# Review of a minibinder against a Fibrobacter AbiEii/AbiGii family toxin

The starting design was a 75-residue minibinder that laid its first strand along a strand of the target, a Fibrobacter nucleotidyl transferase of the AbiEii/AbiGii toxin family. All structures and binding effects here were computed, and none was tested experimentally.

Target sequence: MTLDLTTGDAIIPHEIEYMYKCVFDDKMIPIIAYPLENVFAEKLDTIVSRGFANTRTRDFYNVYTLYALKKENVNFETLRIALEATSRRRNTFETLEGYPQILESIKVDLVQNDFWRRFVTKNPFAKGITLPQVLDCAKEILDLTEISSNRSPTA

Starting design: GDDDDVVDVIKKLAKFFPWPIILYMKDDKFYYAVVDNGKITELESFDSVESLAEFVRDNDYDNLADEAEEKFLNQ

The predicted pose of the binder on its target:
């Protein structure tokens, strides 16, 4: 009897798998579960890898609002692992590591600023949120993962 | 009914797991569930993996859609 669970490369604590088996009596249940870290990994990799060519302006807003609501639930080591796995799958890892420069380029891009203004005009819930704020939020999250730090310290 | 069984399974999963998105397959039907704070806030059903994956991509989860196709098309 085994759990047939996929979490999109996130690591599941053994305690959660044990409790799952106890509740479902070892039935095989084909599911894909997507933890918060995998949600962030997909959206952050998309934002950075598309750079100034990004047309998914809503992703900037979604990362910002999701982090504002759930930041205390984010495990940044798990998120770093998810970012690495996501970016390897997409062949975007080297681009992702360059996020500080890419995010700054988006901040000053005239087309991206126009997309943001139009997004806010159409979406009343985004009033008062600025493009620098949402990009600074994405940078903060990525900084906390240490994804572009030196490889493991030798300390 | 069948819908009640699916909801019961997802409620049990939501009780124990802090997973915001759950995809589930039963009897050639496919489900997308959003869970917040242990409660189901969205539940959608689909008759094919392709329509599930299209919906997931429309929600900007391209890798999740790919994983659904990989896992659910093979079984």
């Amino acid at each position: 009897m085994t759990l047939d669970l996929t979490t999109g490369d996130a690591i599941i604590p053994h305690e959660i798998e044990y409790m799952y088996k106890c509740v479902f009596d070892d039935k095989m249940i084909p599911i894909i579960a997507y933890p918060l870290e995998n949600v962030f990994a997909e959206k952050l990799d998309t934002i950075v890898s598309r750079g100034f060519a990004n047309t998914r302006t809503r992703d900037f807003y979604n990362v910002y609002t999701l982090y504002a609501l759930k930041k205390e639930n984010v495990n940044f080591e798990t998120l770093r692992i998810a970012l690495e796995a996501t970016s390897r799958r997409r062949n975007t890892f080297e681009t992702l590591e360059g996020y500080p420069q890419i995010l700054e380029s988006i901040k000053v891009d005239l087309v991206q600023n126009d997309f943001w203004r139009r997004f806010v005009t159409k979406n009343p819930f985004a009033k008062g949120i600025t493009l620098p704020q949402v990009l600074d939020c994405a940078k903060e999250i990525l900084d906390l993962t240490e994804i572009s730090s030196n490889r493991s310290p030798t300390a | 009914g069948d819908d009640d069984d699916v909801v019961d399974v997802i409620k049990k999963l939501a009780k124990f797991f802090p997973w915001p998105i759950i995809l589930y397959m039963k009897d050639d039907k496919f489900y997308y569930a959003v869970v917040d704070n242990g409660k189901i806030t969205e539940l959608e059903s689909f008759d094919s993996v392709e329509s599930l994956a299209e919906f997931v991509r429309d929600n900007d989860y391209d890798n999740l859609a790919d994983e659904a196709e990989e896992k659910f098309l093979n079984q």

Binder residues I21, L23 and M25 made backbone hydrogen bonds with target Y34, I32 and P30. The binder's loop at D60 and Y61 met target V39, K43 and R56. Its third helix began against target E42 and continued past Y34, I32 and P30.

Each mutant was built on the template, meaning the best design so far, and compared with it. All swaps were in the binder.

## 1. L23F

L23, in the first strand, rested against target I32 and shared a backbone hydrogen bond with it. Grafting L23F onto the template loosened its predicted grip. The mutant could not be placed reliably on the target. The larger ring may have crowded the paired strands, and L23 stayed.

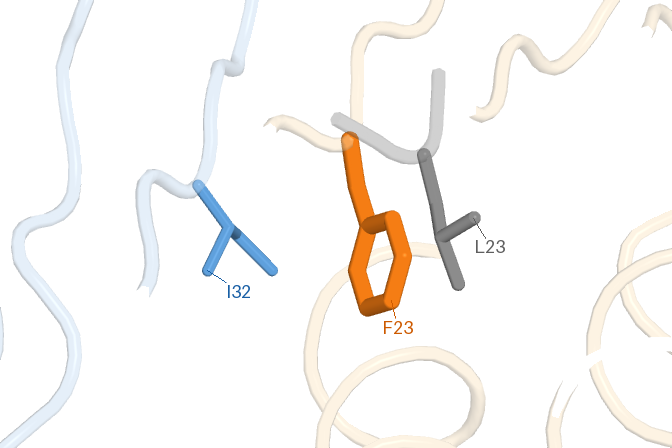
L23F beside target I32, with the old side chain gray, the new one orange and the target's residues blue. Here and below, any dashes link polar atoms that lie close in one sampled model; the description keeps to bonds found in a majority of the models.

## 2. D60A

D60, in the loop before the third helix, formed a salt bridge with target R56 and a backbone hydrogen bond to K43, while lying near the like-charged target D59. With D60A, predicted binding suffered badly. No dependable pose emerged to show whether the lost charge or an altered loop shape was responsible. The swap was dropped.

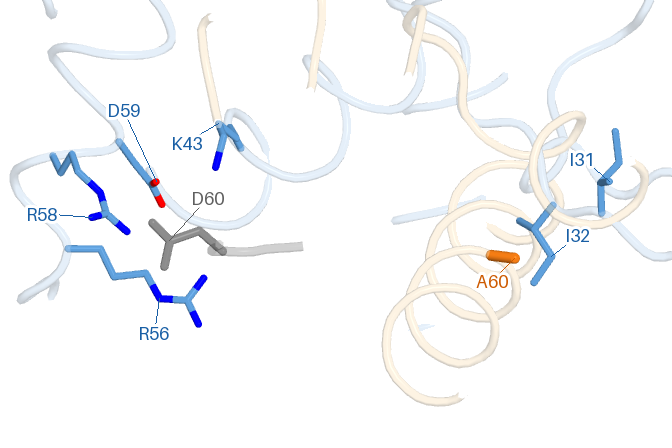
D60A laid onto the earlier design's pose, with target K43, R56, R58 and D59.

## 3. N63V+E67I

In the third helix, N63 touched target E42 and bonded to it through the backbone, while E67 formed a salt bridge with target R89. Given N63V+E67I, the model expected improved binding.

V63 kept both contacts with E42. I67 traded the salt bridge for packing against target E15 and I32, and binder K71 gained a salt bridge with target E17. More nonpolar surface probably suited this face of the helix, although neither swap could be credited alone. The mutant became the template.

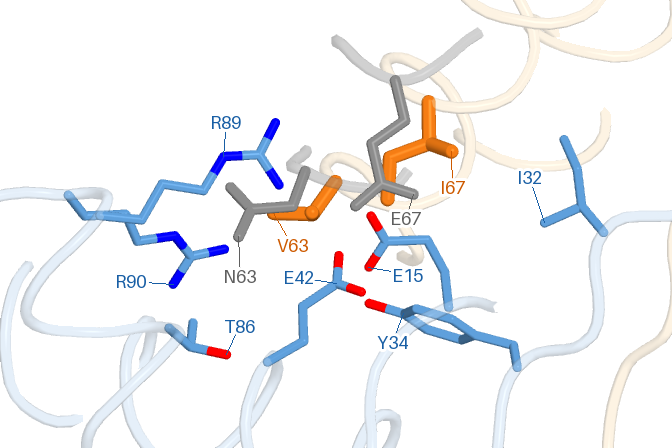
N63V+E67I among target E15, I32, E42 and R89.

## 4. L64E

L64, early in the third helix, lay against target Y34. The computed verdict on L64E was much worse binding. The model found no convincing placement, plausibly because a carboxylate is costly to strip of water where leucine had covered an aromatic ring. L64 was retained.

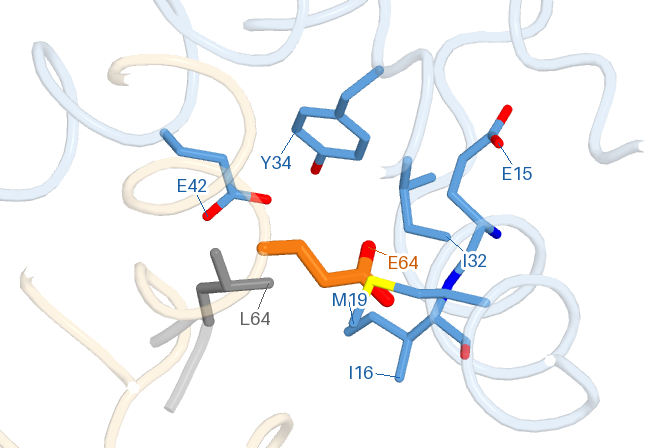
L64E with target I32, Y34 and E42.

## 5. Y61Q+L64Y

Loop residue Y61 leaned on target V39 and K43, and L64 on target Y34. Carrying Y61Q+L64Y, the binder was predicted to attach far less firmly, and its pose was uncertain. Glutamine may have offered too little packing surface, or tyrosine too much bulk, but the two effects could not be separated. Neither swap was kept.

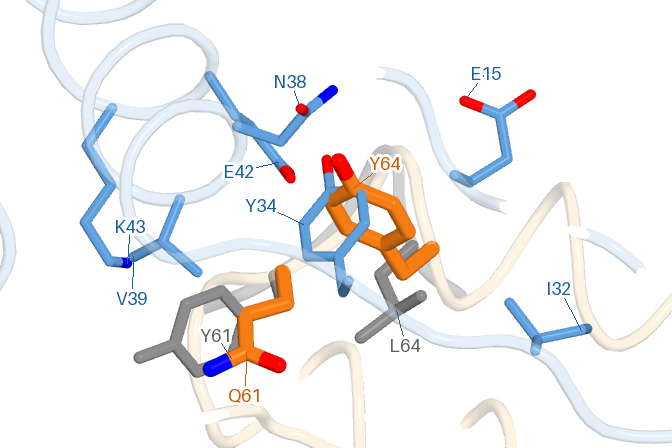
Y61Q+L64Y laid onto the earlier design's pose, with target Y34, V39, E42 and K43.

## 6. D60H

The template's D60 still paired with target R56 and bonded through its backbone to K43, close to target D59. The model's output for D60H was severely impaired binding, with no trustworthy pose. As with alanine, the contacts gave no explanation, though the loop may have accommodated both replacements poorly. The template was unchanged.

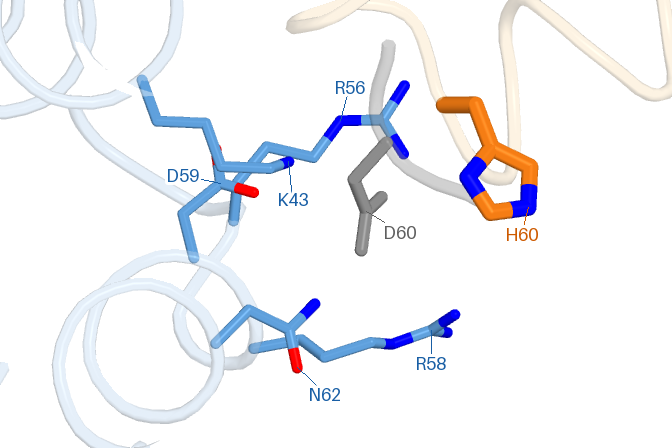
D60H laid onto the earlier design's pose, with target K43, R56, R58 and D59.

## 7. L64K

L64 provided a nonpolar contact with the ring of target Y34. Putting L64K into the template greatly loosened its modeled grip and left its placement unresolved. Both charges had now fared badly here, suggesting that the site called for a hydrophobic side chain. Leucine stayed.

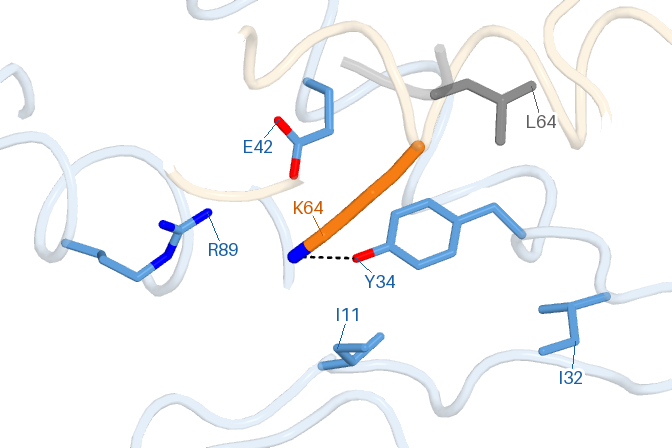
L64K with target I32, Y34, E42 and R89.

## 8. K71F

K71, late in the third helix, touched target I32 and E17 and formed a salt bridge with the latter. With K71F, predicted binding improved.

F71 spread across target E17, P30, I31 and I32. Covering this largely nonpolar patch probably outweighed the loss of the ion pair. Elsewhere, binder D60 gained contact with target D59, while binder W19 and I67 lost their contacts with target I16 and I32, respectively. K71F joined the template.

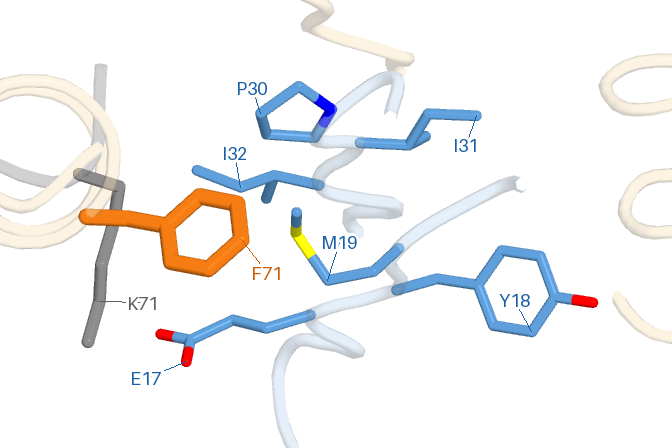
K71F against target E17, P30, I31 and I32.

## 9. F16M

F16, in the first helix, sat against target L5. Given F16M, the model expected essentially unaltered binding. M16 kept that contact, and binder N37 gained a hydrogen bond to target K70. Either hydrophobic side chain seemed adequate, and the template kept F16.

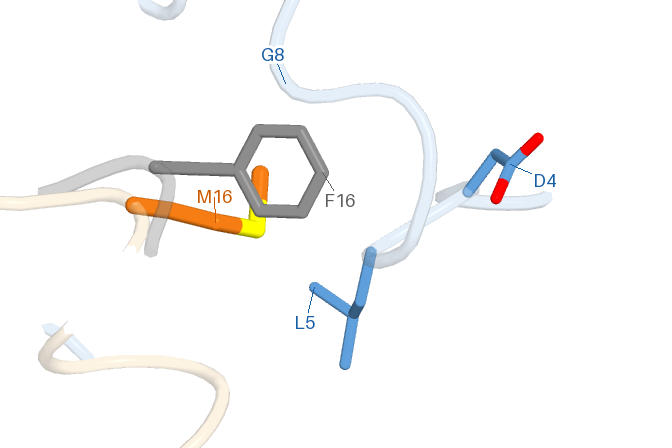
F16M near target D4, L5 and G8.

## 10. D27E

D27, in a binder loop, formed a salt bridge with target K27. The verdict on D27E was that computed binding held about steady. The longer E27 only grazed K27, while binder F17 gained contact with target A33. The salt bridge may have contributed little, or the new packing may have offset its loss. D27 remained.

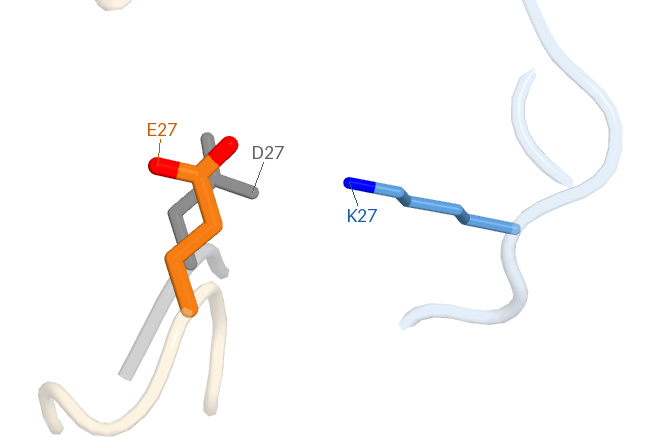
D27E beside target K27.

## 11. A68V

A68, in the third helix, made only marginal contact with target I32. Carrying A68V, the binder was expected to attach less firmly.

V68 still only brushed I32. Binder L13 and I21 gained packing with target I31 and Y34, but binder I22, N59 and D60 lost contacts with target A33, K43 and D59, respectively. Valine, branched and less suited to helices than alanine, may have shifted how the binder sat. The swap was discarded.

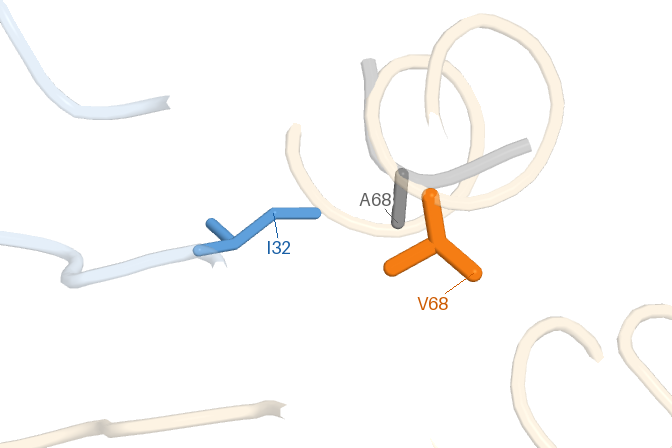
A68V beside target I32.

## 12. L13I

L13, in the first helix, lightly touched target L3 and I31 in the template. The model returned roughly unaltered binding for L13I. I13 settled against I31 and binder I21 gained contact with target Y34, while binder I22 lost target A33. These small changes apparently balanced, and L13 stayed.

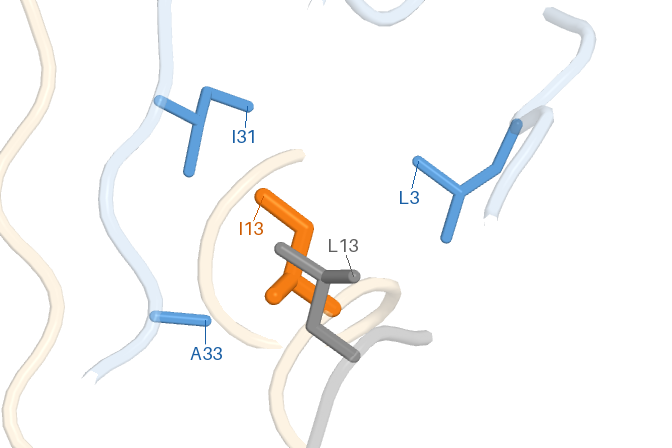
L13I with target L3, I31 and A33, the old binder laid onto the new pose.

## 13. W19R

W19, in the loop before the first strand, was modeled for this comparison against target L36, V39, L66 and K70. With W19R, predicted binding was largely unaffected.

R19 retained only L66 and K70, and binder D62 came near the like-charged target E42. Arginine's long aliphatic stem may have replaced part of the ring's packing. W19 also had different partners in different models, hinting at a loosely seated loop. The swap was not adopted.

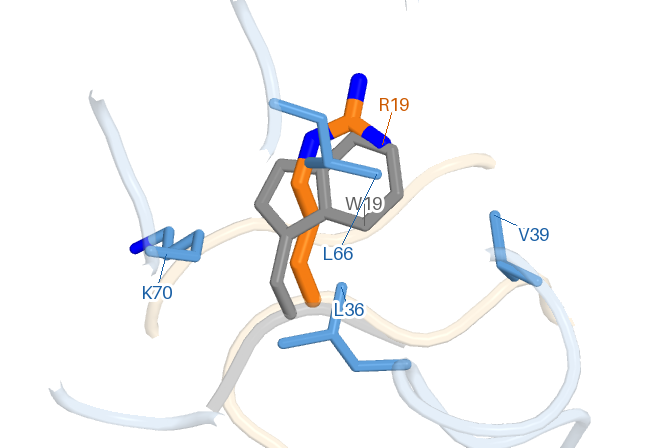
W19R among target L36, V39, L66 and K70.

## 14. A68P

The small A68 lay just within reach of target I32. For A68P, the computed verdict was sharply worsened binding, and no reliable complex emerged. Proline lacks the backbone hydrogen that a helix needs, so it probably distorted the third helix. Together with valine, it pointed to a need for a small, helix-favoring residue, and A68 was retained.

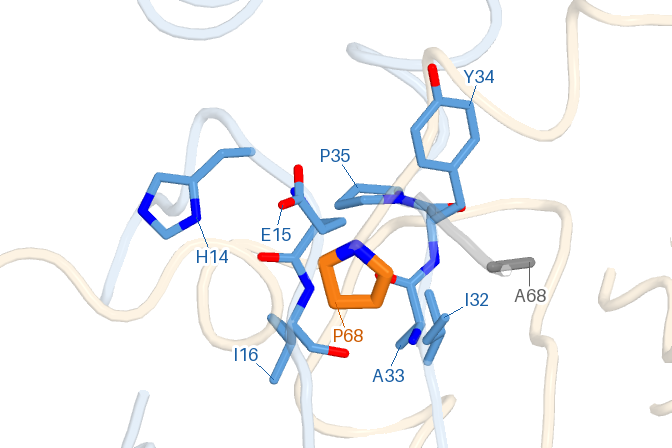
A68P laid onto the earlier design's pose, with target E15, I32, A33 and Y34.

## 15. D60G

In this template, D60 formed salt bridges with target R56 and R58 and a backbone hydrogen bond to K43, and pressed against the like-charged target D59. Carrying D60G, the binder was predicted to attach far more firmly.

G60 only skimmed target E42, K43, R56 and R90. Its binder neighbor N59 gained a backbone hydrogen bond to R56, and binder D62 moved near the negative charge of E42.

Relief of repulsion from target D59 could hardly be the whole reason, since alanine and histidine also removed the charge. More likely, glycine allowed a backbone turn or a close approach that residues with side chains could not. D60G joined the template.

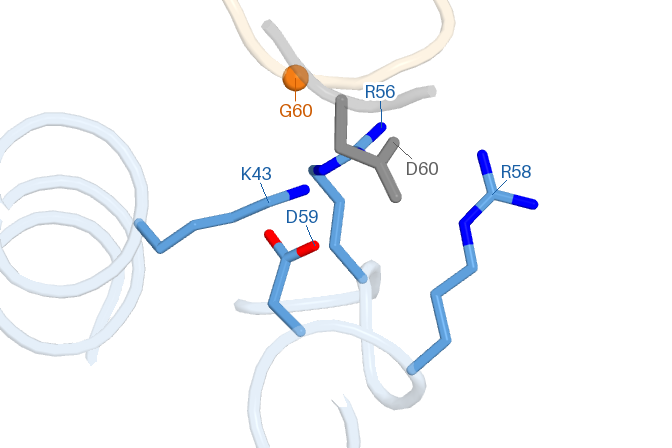
D60G with target K43, R56, R58 and D59.

## 16. N59D

Binder N59, at the end of the second helix, made backbone hydrogen bonds to target K43 and R56. The model's output for N59D was impaired binding. The aspartate kept both bonds, so the contacts did not explain the decline. N59 stayed.

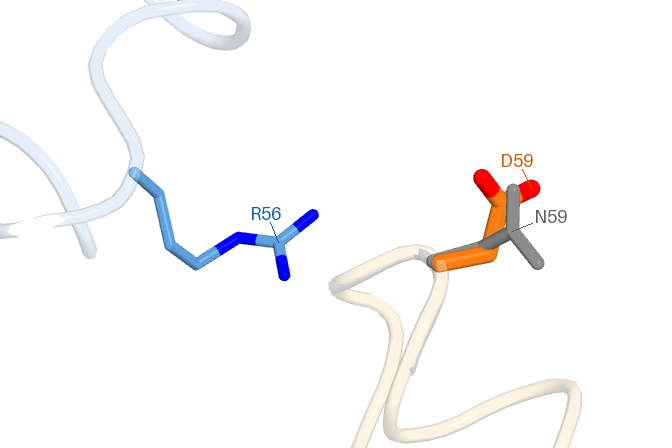
N59D beside target R56.

## The final design

The best design carried D60G+N63V+E67I+K71F. Its predicted binding was far better than that of the starting design, and its interface was modeled with confidence.

Final sequence: GDDDDVVDVIKKLAKFFPWPIILYMKDDKFYYAVVDNGKITELESFDSVESLAEFVRDNGYDVLADIAEEFFLNQ

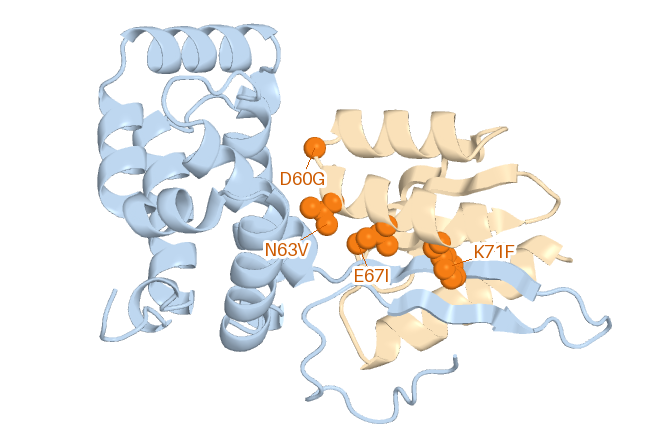
The final complex, with the target pale blue, the binder pale orange and the side chains that differ from the start as orange spheres.

## What this target wants from a binder

The predictions favored a binder that paired its backbone at positions 21, 23 and 25 with target Y34, I32 and P30, and set a nonpolar helix face alongside. On that helix they favored leucine at 64 against target Y34, alanine at 68, and phenylalanine at 71 over target P30 and I32. Binder V63 and I67 were favored as a pair.

Near target K43 and R56, the models preferred glycine at binder position 60, flanked by N59 making backbone hydrogen bonds and Y61 packing on target V39 and K43. Salt bridges were a poor guide, since every predicted improvement gave up at least one. Binder positions 13, 16, 19 and 27 each tolerated the one swap tried, without clear gain.

In the binder, the predictions argued against phenylalanine at 23, aspartate at 59, alanine or histidine at 60, either charge at 64, the Y61Q+L64Y pair, and valine or proline at 68.